# Substitutions in a minibinder against a DUF2147 domain-containing protein

The target is a DUF2147 domain-containing protein from Gammaproteobacteria.

Target sequence: MKYLISLALTLFPISSFAMVDEYQLEQLIGWTLLESKQIEGYITESGERSDDFEGCDFDMRVFFTDGTTVTCNSYGYQYAFMPKALIFGKSVNYKGKQFTLYKMLVQNQLYDIN

Starting binder sequence: SEERRRRSRESFERLIEFLEENGLGTPEIEATINDLQAAAEEGDPDDVQVPSYLLREEVEGLPISPEQRRELQELLIELYPAIQEALQ

Here is the predicted structure of the unmutated complex.
């Protein structure tokens, strides 16, 4: 019995990593990376609680493992368990008042937050 | 798309009607709504964010009944996703 093992290159599919694309990076021009946090869970506006992350909905609160929270001010869906969140800030002057705007990046999705 | 912009405009109209019918349309709130609508129609997401924040603060401060608050919340839940979709 001849076992000639052909050296066949196994074609493993190259897994696509979820990456922030150039379009999303362009949206962050002029923004400063302030913090990196771990999402612990969320509470919806109706009071439903979960220990994962399913994106943002209006008035949803997102909890981080460091005991802080943010409130969602945009809508978007994704699923992740305890994902990393990158918090960006930008100071703006609006009608003579200074405001700090915040964005949260989770994997490849940006959210407006307060 | 034009349909997404139309839905956004309709959501603004419903909010404006609610405020006017209930005597809640102050000059401050009207100016913020006008700024927000203009920003949404121009399609600049950064110009939307401050007026969006201010509108929420200004309407939160209104001395309204629980039923008015519930109706206002429903209008805002309709409005904000419609703006976001129109920006895409």
């Amino acid at each position: 019995m001849k076992y000639l093992i052909s050296l066949a290159l196994t074609l493993f599919p190259i897994s696509s990593f979820a990456m922030v694309d150039e379009y999303q990076l362009e949206q962050l021009i002029g923004w400063t990376l302030l913090e990196s946090k771990q999402i612990e869970g969320y509470i919806t506006e109706s009071g439903e609680r979960s220990d994962d992350f399913e994106g943002c909905d209006f008035d949803m609160r997102v909890f981080f493992t460091d005991g802080t929270t943010v409130t969602c001010n945009s809508y978007g869906y994704q699923y992740a368990f305890m994902p990393k969140a990158l918090i960006f800030g930008k100071s703006v002057n609006y009608k003579g008042k200074q405001f700090t705007l915040y964005k949260m990046l989770v994997q490849n999705q940006l959210y407006d937050i307060n | 798309s034009e349909e997404r912009r139309r839905r956004s405009r309709e959501s603004f109209e419903r909010l404006i009607e609610f405020l006017e019918e209930n005597g809640l349309g102050t000059p401050e709130i009207e100016a913020t709504i006008n700024d927000l609508q203009a920003a949404a129609e121009e399609g600049d997401p950064d110009d939307v964010q401050v007026p969006s924040y201010l509108l929420r603060e200004e309407v939160e401060g209104l001395p309204i009944s629980p039923e008015q608050r519930r109706e206002l919340q429903e209008l805002l839940i309709e409005l904000y996703p419609a703006i976001q979709e129109a920006l895409q």

Every structure and every effect on binding described here is computed, not measured.

## Arginine in place of Glu85

The starting binder is our first template, meaning the best design so far. Its Glu85, on helix 4, has no steady contact with the target. Arginine in its place has essentially no effect on predicted binding. It finds no lasting partner either, and the template stands.

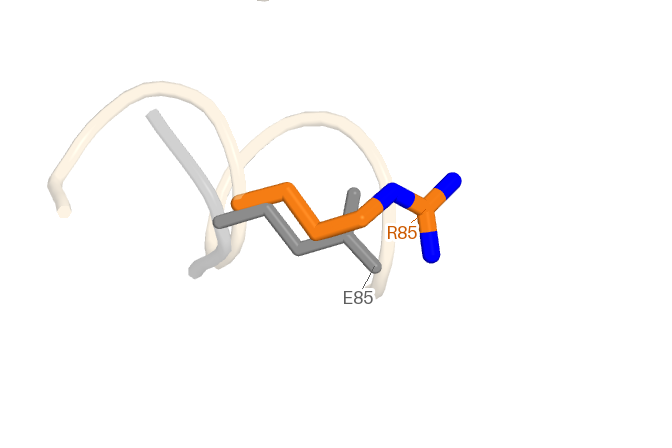
Arginine in place of Glu85, with the old side chain gray and the new one orange; target residues, blue in these close-ups, are too distant to appear. These views use one predicted model apiece and draw its polar contacts as dashes; the discussion ignores those that don't recur across predictions.

## Tyrosine in place of Arg56

On binder helix 3, Arg56 forms a salt bridge with the target's Asp59, hydrogen-bonds to Asn73 and rests against Phe58. For predicted binding, tyrosine here is detrimental. It touches all three residues and adds hydrogen bonds to the target backbone, but these neutral contacts apparently cannot replace the charge pair. Arginine stays.

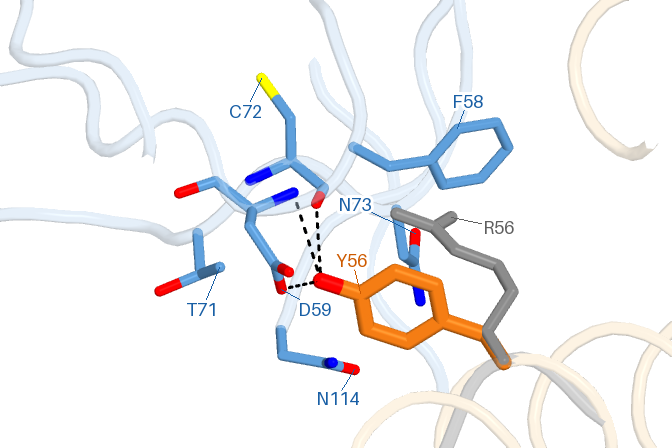
Tyrosine in place of Arg56, the old binder overlaid on the new pose, near target Phe58, Asp59 and Asn73.

## Leucine in place of Val50, methionine in place of Pro51

In helix 3, Val50 sits against the target's Tyr94, Phe99 and Leu101, and Pro51 against Tyr94. Modeling suggests that, with leucine and methionine in their places, the binder gains affinity. Leucine additionally reaches Val92, methionine keeps the Tyr94 contact, and binder Gln49 picks up a hydrogen bond to target Lys103. Fuller coverage of these hydrophobic strands is a plausible reason, though the two effects cannot be separated. This candidate becomes the template.

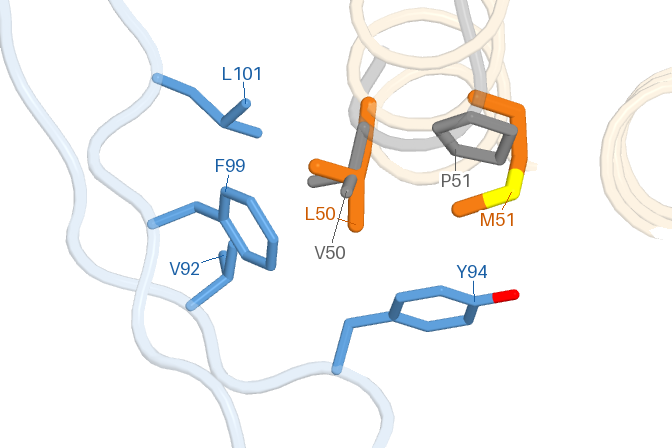
Leucine in place of Val50 and methionine in place of Pro51, with target Val92, Tyr94, Phe99 and Leu101.

## Histidine in place of Arg56, leucine in place of Gln84

Binder Arg56 engages the target's Asp59 and Asn73, while Gln84, on helix 4, lies against target Tyr75 and hydrogen-bonds to its backbone. Putting histidine at 56 and leucine at 84 weakens predicted binding. Histidine touches Phe58 but offers Asp59 only a hydrogen bond. Leucine makes no steady contact, and binder Pro81 and Glu85 also lose Tyr75. Either change could be costly, and neither is kept.

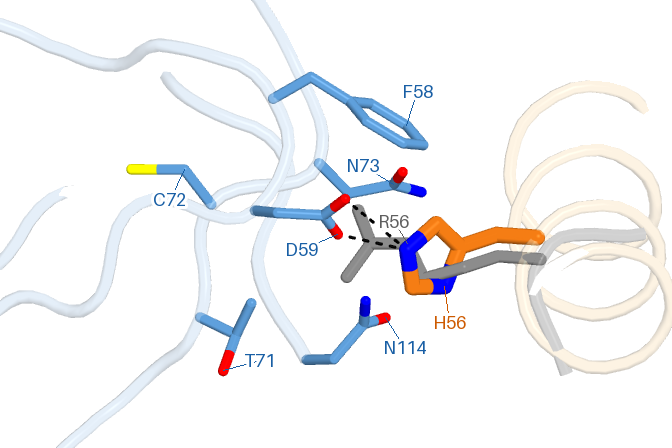
Histidine in place of Arg56, near target Phe58, Asp59 and Asn73.

## Isoleucine in place of Arg56

This candidate puts a branched hydrocarbon where binder Arg56 makes its polar links to target Asp59 and Asn73. The substitution is predicted to be detrimental. Isoleucine leans on Phe58 but can make neither link, which probably explains the loss, and binder Glu85 also lets go of target Tyr75. The template is unchanged.

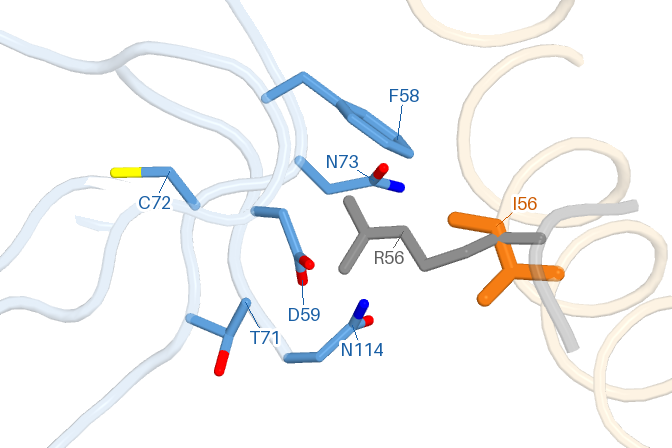
Isoleucine in place of Arg56, beside target Phe58, Asp59 and Asn73.

## Tyrosine in place of Asp46, tryptophan in place of Tyr53

On helix 3, Asp46 pairs with the target's Lys90, and Tyr53 contacts its Asn114. With tyrosine at 46 and tryptophan at 53, the modeled binder loses a great deal of affinity. Its position on the target is too uncertain for contacts to be read. Losing a salt bridge and adding bulk are both possible causes, and the candidate is dropped.

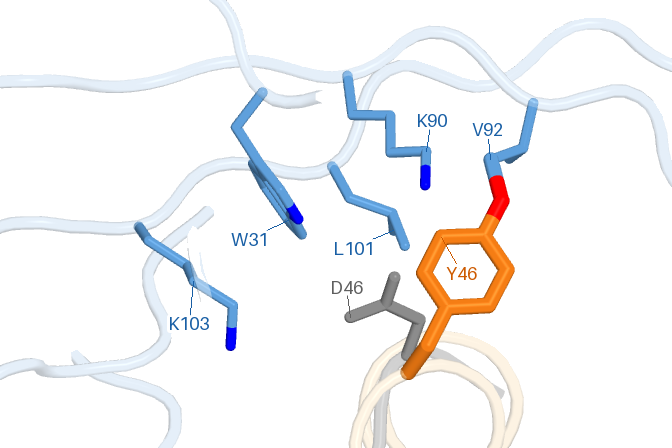
Tyrosine in place of Asp46, with target Trp31, Lys90 and Lys103 among the residues shown.

## Lysine in place of Pro81

Binder Pro81, in helix 4, touches the target's Phe58 and Tyr75. Lysine in its place improves predicted binding. It keeps both aromatic contacts and adds a salt bridge to target Asp57. Lysine likely suits this spot because its hydrocarbon stem can lie along the rings while its charged tip reaches the acid. Lys81 joins the template.

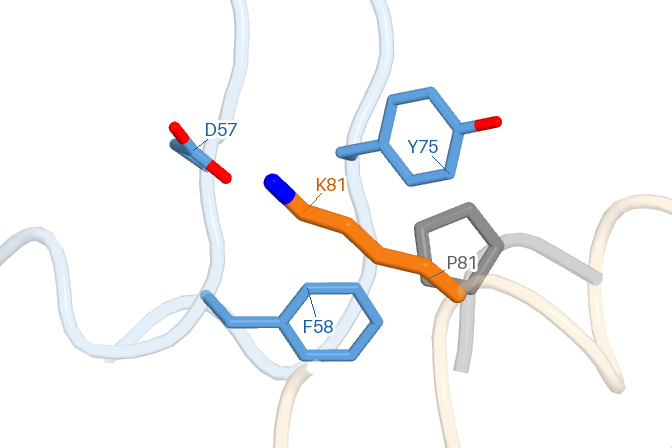
Lysine in place of Pro81, with target Asp57, Phe58 and Tyr75.

## Arginine in place of Gln49, leucine in place of Lys81

Binder Gln49 rests on the target's Leu101 and Asp112 and hydrogen-bonds to Lys103 and the Tyr102 backbone; Lys81 engages Asp57, Phe58 and Tyr75. For predicted binding, arginine at 49 with leucine at 81 is strongly detrimental. Arginine pairs with Asp112 and bonds to the Ile113 backbone, but gives up both of glutamine's hydrogen bonds. Leucine retains only Phe58, and contacts with target Trp31, Asp59 and Tyr75 lapse elsewhere. The new salt bridge seemingly cannot offset such widespread losses, so both are discarded.

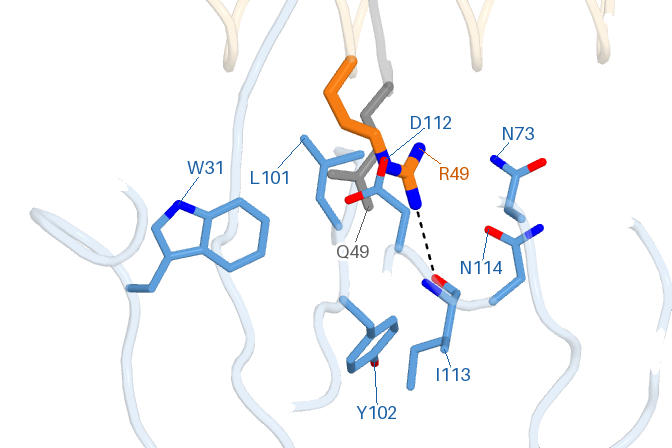
Arginine in place of Gln49, near target Leu101, Tyr102, Asp112 and Ile113.

## Threonine in place of Asp46, glutamate in place of Gln49

In the template, Asp46 bridges the target's Lys90 and Lys103 and hydrogen-bonds to Trp31, while Gln49 bonds to Lys103 and the Tyr102 backbone. With threonine at 46 and glutamate at 49, the binder is expected to lose affinity. Threonine only grazes its neighbors. Glutamate pairs with Lys103 but loses the backbone bond and brings a negative charge close to Asp112. Binder Lys81 also parts from target Asp57. The charges look less well matched overall, and the template stands.

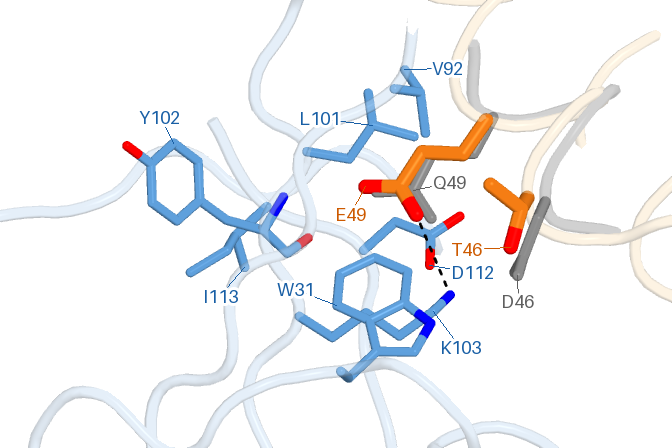
Threonine in place of Asp46 and glutamate in place of Gln49, with target Trp31, Tyr102, Lys103 and Asp112.

## Valine in place of Ile77, lysine in place of Tyr80

Ile77 and Tyr80, on binder helix 4, both lie against the target's Phe58. Valine at 77 with lysine at 80 has little effect on predicted binding. Valine merely brushes Asp59, while lysine maintains contact with Phe58, suggesting that position 80 does not require a ring. The pair is not adopted.

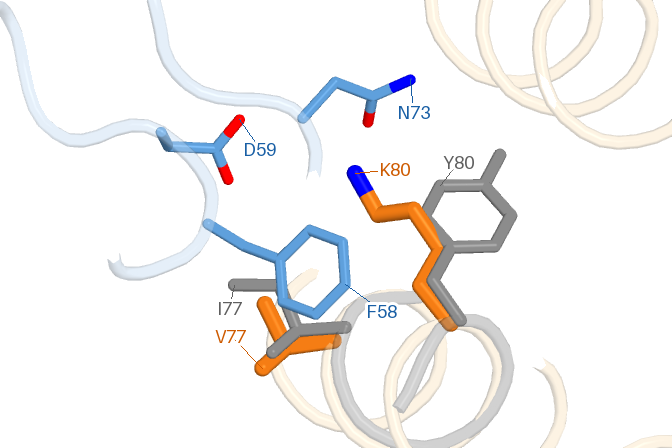
Valine in place of Ile77 and lysine in place of Tyr80, near target Phe58, Asp59 and Asn73.

## Tryptophan in place of Asp35, methionine in place of Glu85

Each of these binder acids hydrogen-bonds to a target tyrosine: Asp35, on helix 2, to Tyr94, and Glu85 to Tyr75. Tryptophan at 35 with methionine at 85 is detrimental in the model. Tryptophan scarcely meets Tyr94, and methionine has no lasting partner. Two hydrogen bonds disappear with little packing in return, the likely cost, and both acids stay.

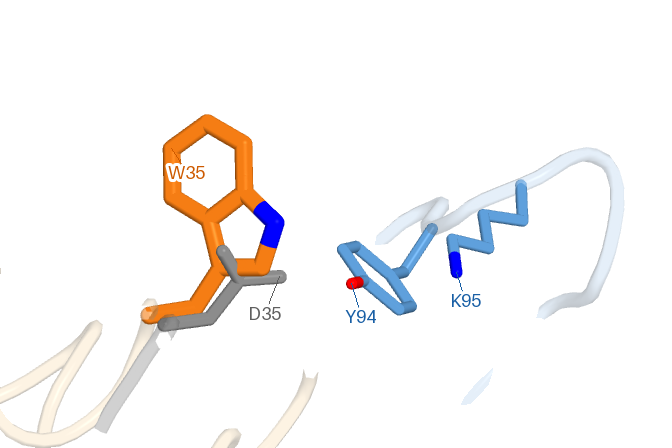
Tryptophan in place of Asp35, beside target Tyr94 and Lys95.

## Isoleucine in place of Leu50, methionine in place of Arg56

Binder Leu50 covers the target's Val92, Tyr94, Phe99 and Leu101, and Arg56 holds Asp59 and Asn73. Modeling suggests that, with isoleucine at 50 and methionine at 56, affinity falls sharply. Isoleucine misses Leu101, methionine simply lies against Asn73, and binder Asp46 no longer sits against target Trp31. The missing salt bridge probably contributes, but isoleucine's share is unknown. Neither is retained.

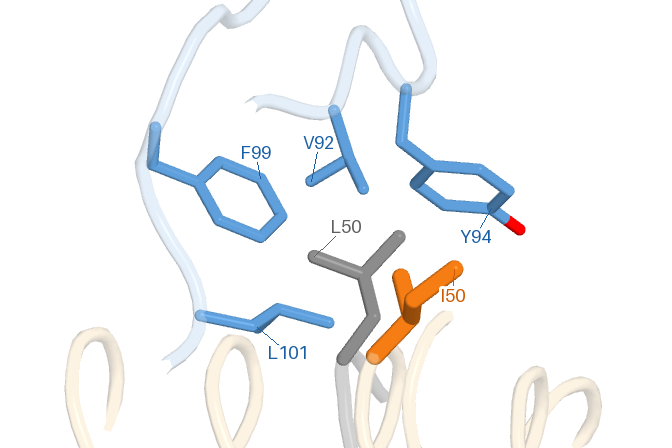
Isoleucine in place of Leu50, with target Val92, Tyr94, Phe99 and Leu101.

## Arginine in place of Leu54

Leu54, on binder helix 3, nestles against the target's Tyr94 and Phe99. Arginine in its place weakens predicted binding. It touches the same two rings, so the contacts alone do not explain the result; an unpaired charge may be unwelcome on this hydrophobic surface. Leucine stays.

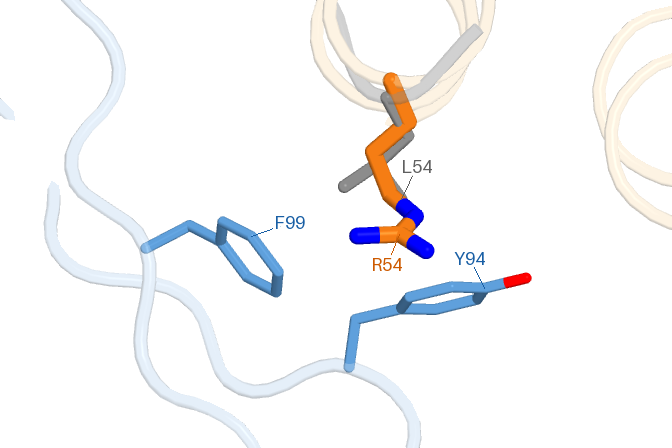
Arginine in place of Leu54, against target Tyr94 and Phe99.

## Isoleucine in place of Tyr53, arginine in place of Gln73, valine in place of Ile77

Binder Tyr53 now touches target Phe99, while on helix 4 Gln73 hydrogen-bonds to target Asp59 and Ile77 contacts Phe58. For predicted binding, the combination of isoleucine at 53, arginine at 73 and valine at 77 is beneficial.

Arg73 forms a salt bridge with Asp59, bonds to the Phe58 backbone and reaches Glu45. Val77 keeps Phe58, Ile53 makes only glancing contacts, and binder Ser52 gains a hydrogen bond to the target's Asn73. A second positive charge at Asp59 is an attractive explanation, but no candidate isolates it. All three enter the template.

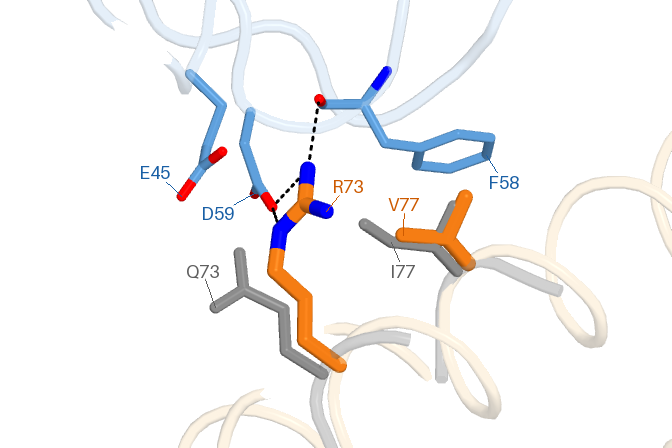
Arginine in place of Gln73 and valine in place of Ile77, with target Glu45, Phe58 and Asp59.

## Asparagine in place of Asp35

Binder Asp35 hydrogen-bonds to the target's Tyr94. With asparagine in its place, the binder retains its predicted affinity. The amide makes the same bond, so the negative charge appears dispensable. The template keeps aspartate.

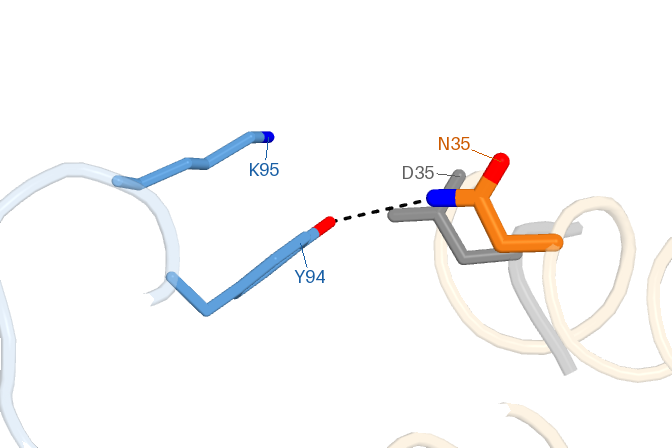
Asparagine in place of Asp35, near target Tyr94 and Lys95.

## Asparagine in place of Gln49

Binder Gln49 lies over the target's Leu101 and Asp112, bonding to Lys103 and the Tyr102 backbone. Asparagine, one methylene shorter, weakens predicted binding. It keeps Asp112 and bonds to target Asn73, but loses the other three partners. Despite new polar contacts elsewhere, including salt bridges to target Lys95 and Glu45, glutamine's reach seems to matter more, and it stays.

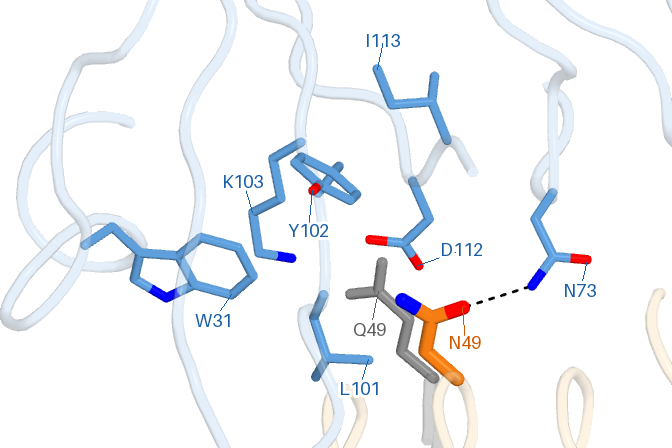
Asparagine in place of Gln49, with target Asn73, Leu101, Tyr102, Lys103 and Asp112.

## Tyrosine in place of Arg56, alongside Arg73

Binder Arg56 now shares the target's Asp59 with Arg73. In this setting, tyrosine at 56 is predicted to be detrimental. It hardly reaches Asp59, and the binder's links from Asp46 to target Lys103 and from Ser52 to target Asn73 disappear. Arg73 gains a salt bridge to target Glu45 but apparently cannot stand in for Arg56, which is kept.

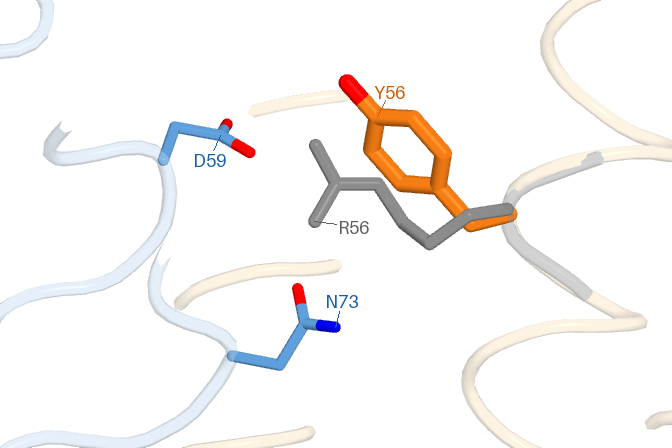
Tyrosine in place of Arg56, near target Asp59 and Asn73.

## Arginine in place of Glu85, on the current template

Binder Glu85 now hydrogen-bonds to the target's Tyr75. Modeling suggests that, with arginine in its place, affinity stays about the same. Arginine keeps a hydrogen bond and also lies against the tyrosine, so this uncharged partner seems to accept either charge. The template is unchanged.

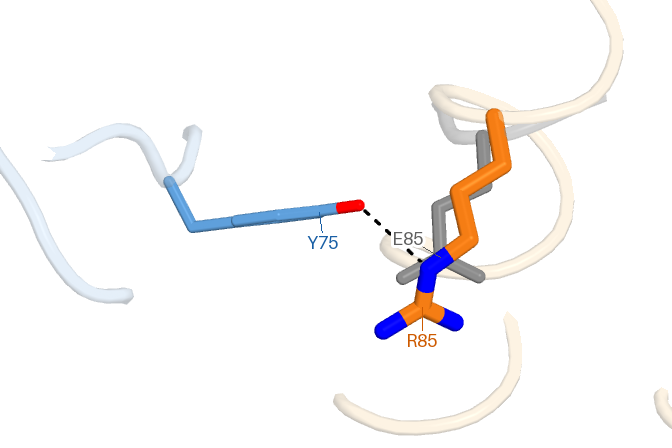
Arginine in place of Glu85, beside target Tyr75.

## Aspartate in place of Glu85

This candidate shortens the binder acid that hydrogen-bonds to target Tyr75. Aspartate in place of Glu85 improves predicted binding. It preserves the bond and adds packing against Tyr75, but arginine did as much without a gain, so these contacts are not a full explanation. Perhaps the shorter side chain costs less to hold still. Asp85 is carried forward.

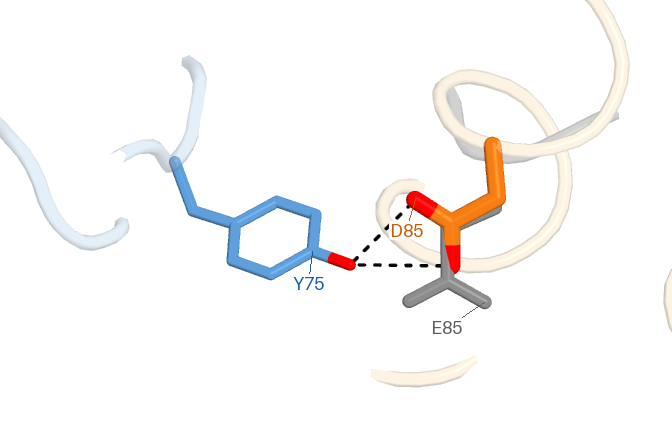
Aspartate in place of Glu85, beside target Tyr75.

## The final design

The best design overall carries Leu50, Met51, Ile53, Arg73, Val77, Lys81 and Asp85. It is predicted to bind far better than the starting binder, with a confidently modeled interface.

Final binder sequence: SEERRRRSRESFERLIEFLEENGLGTPEIEATINDLQAAAEEGDPDDVQLMSILLREEVEGLPISPEQRRELRELLVELYKAIQDALQ

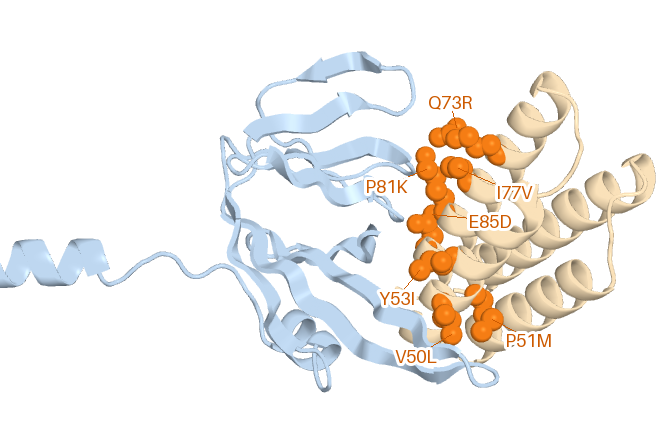
The final complex, with the target pale blue, the binder pale orange and side chains that differ from the start as orange spheres.

## What this target wants from a binder

On helix 3, the predictions favor hydrophobic side chains over the target's Val92, Tyr94, Phe99 and Leu101: leucine at 50 together with methionine at 51, and leucine rather than arginine at 54. Alongside, they favor aspartate at 46, between target Lys90 and Lys103, and glutamine at 49, long enough to reach Lys103 and the Tyr102 backbone.

Around the target's Asp57 and Asp59, they favor long, positively charged side chains. Every candidate replacing binder Arg56 fares worse, Lys81 helps on its own, and Arg73 belongs to a beneficial trio. Binder positions 77 and 80, against target Phe58, seem more tolerant.

At the target's tyrosines, the models favor hydrogen-bonding partners: aspartate or asparagine at 35 for Tyr94, and Gln84 and Asp85 for Tyr75. The main thing they argue against is trading a well-placed salt bridge or hydrogen bond for hydrophobic bulk.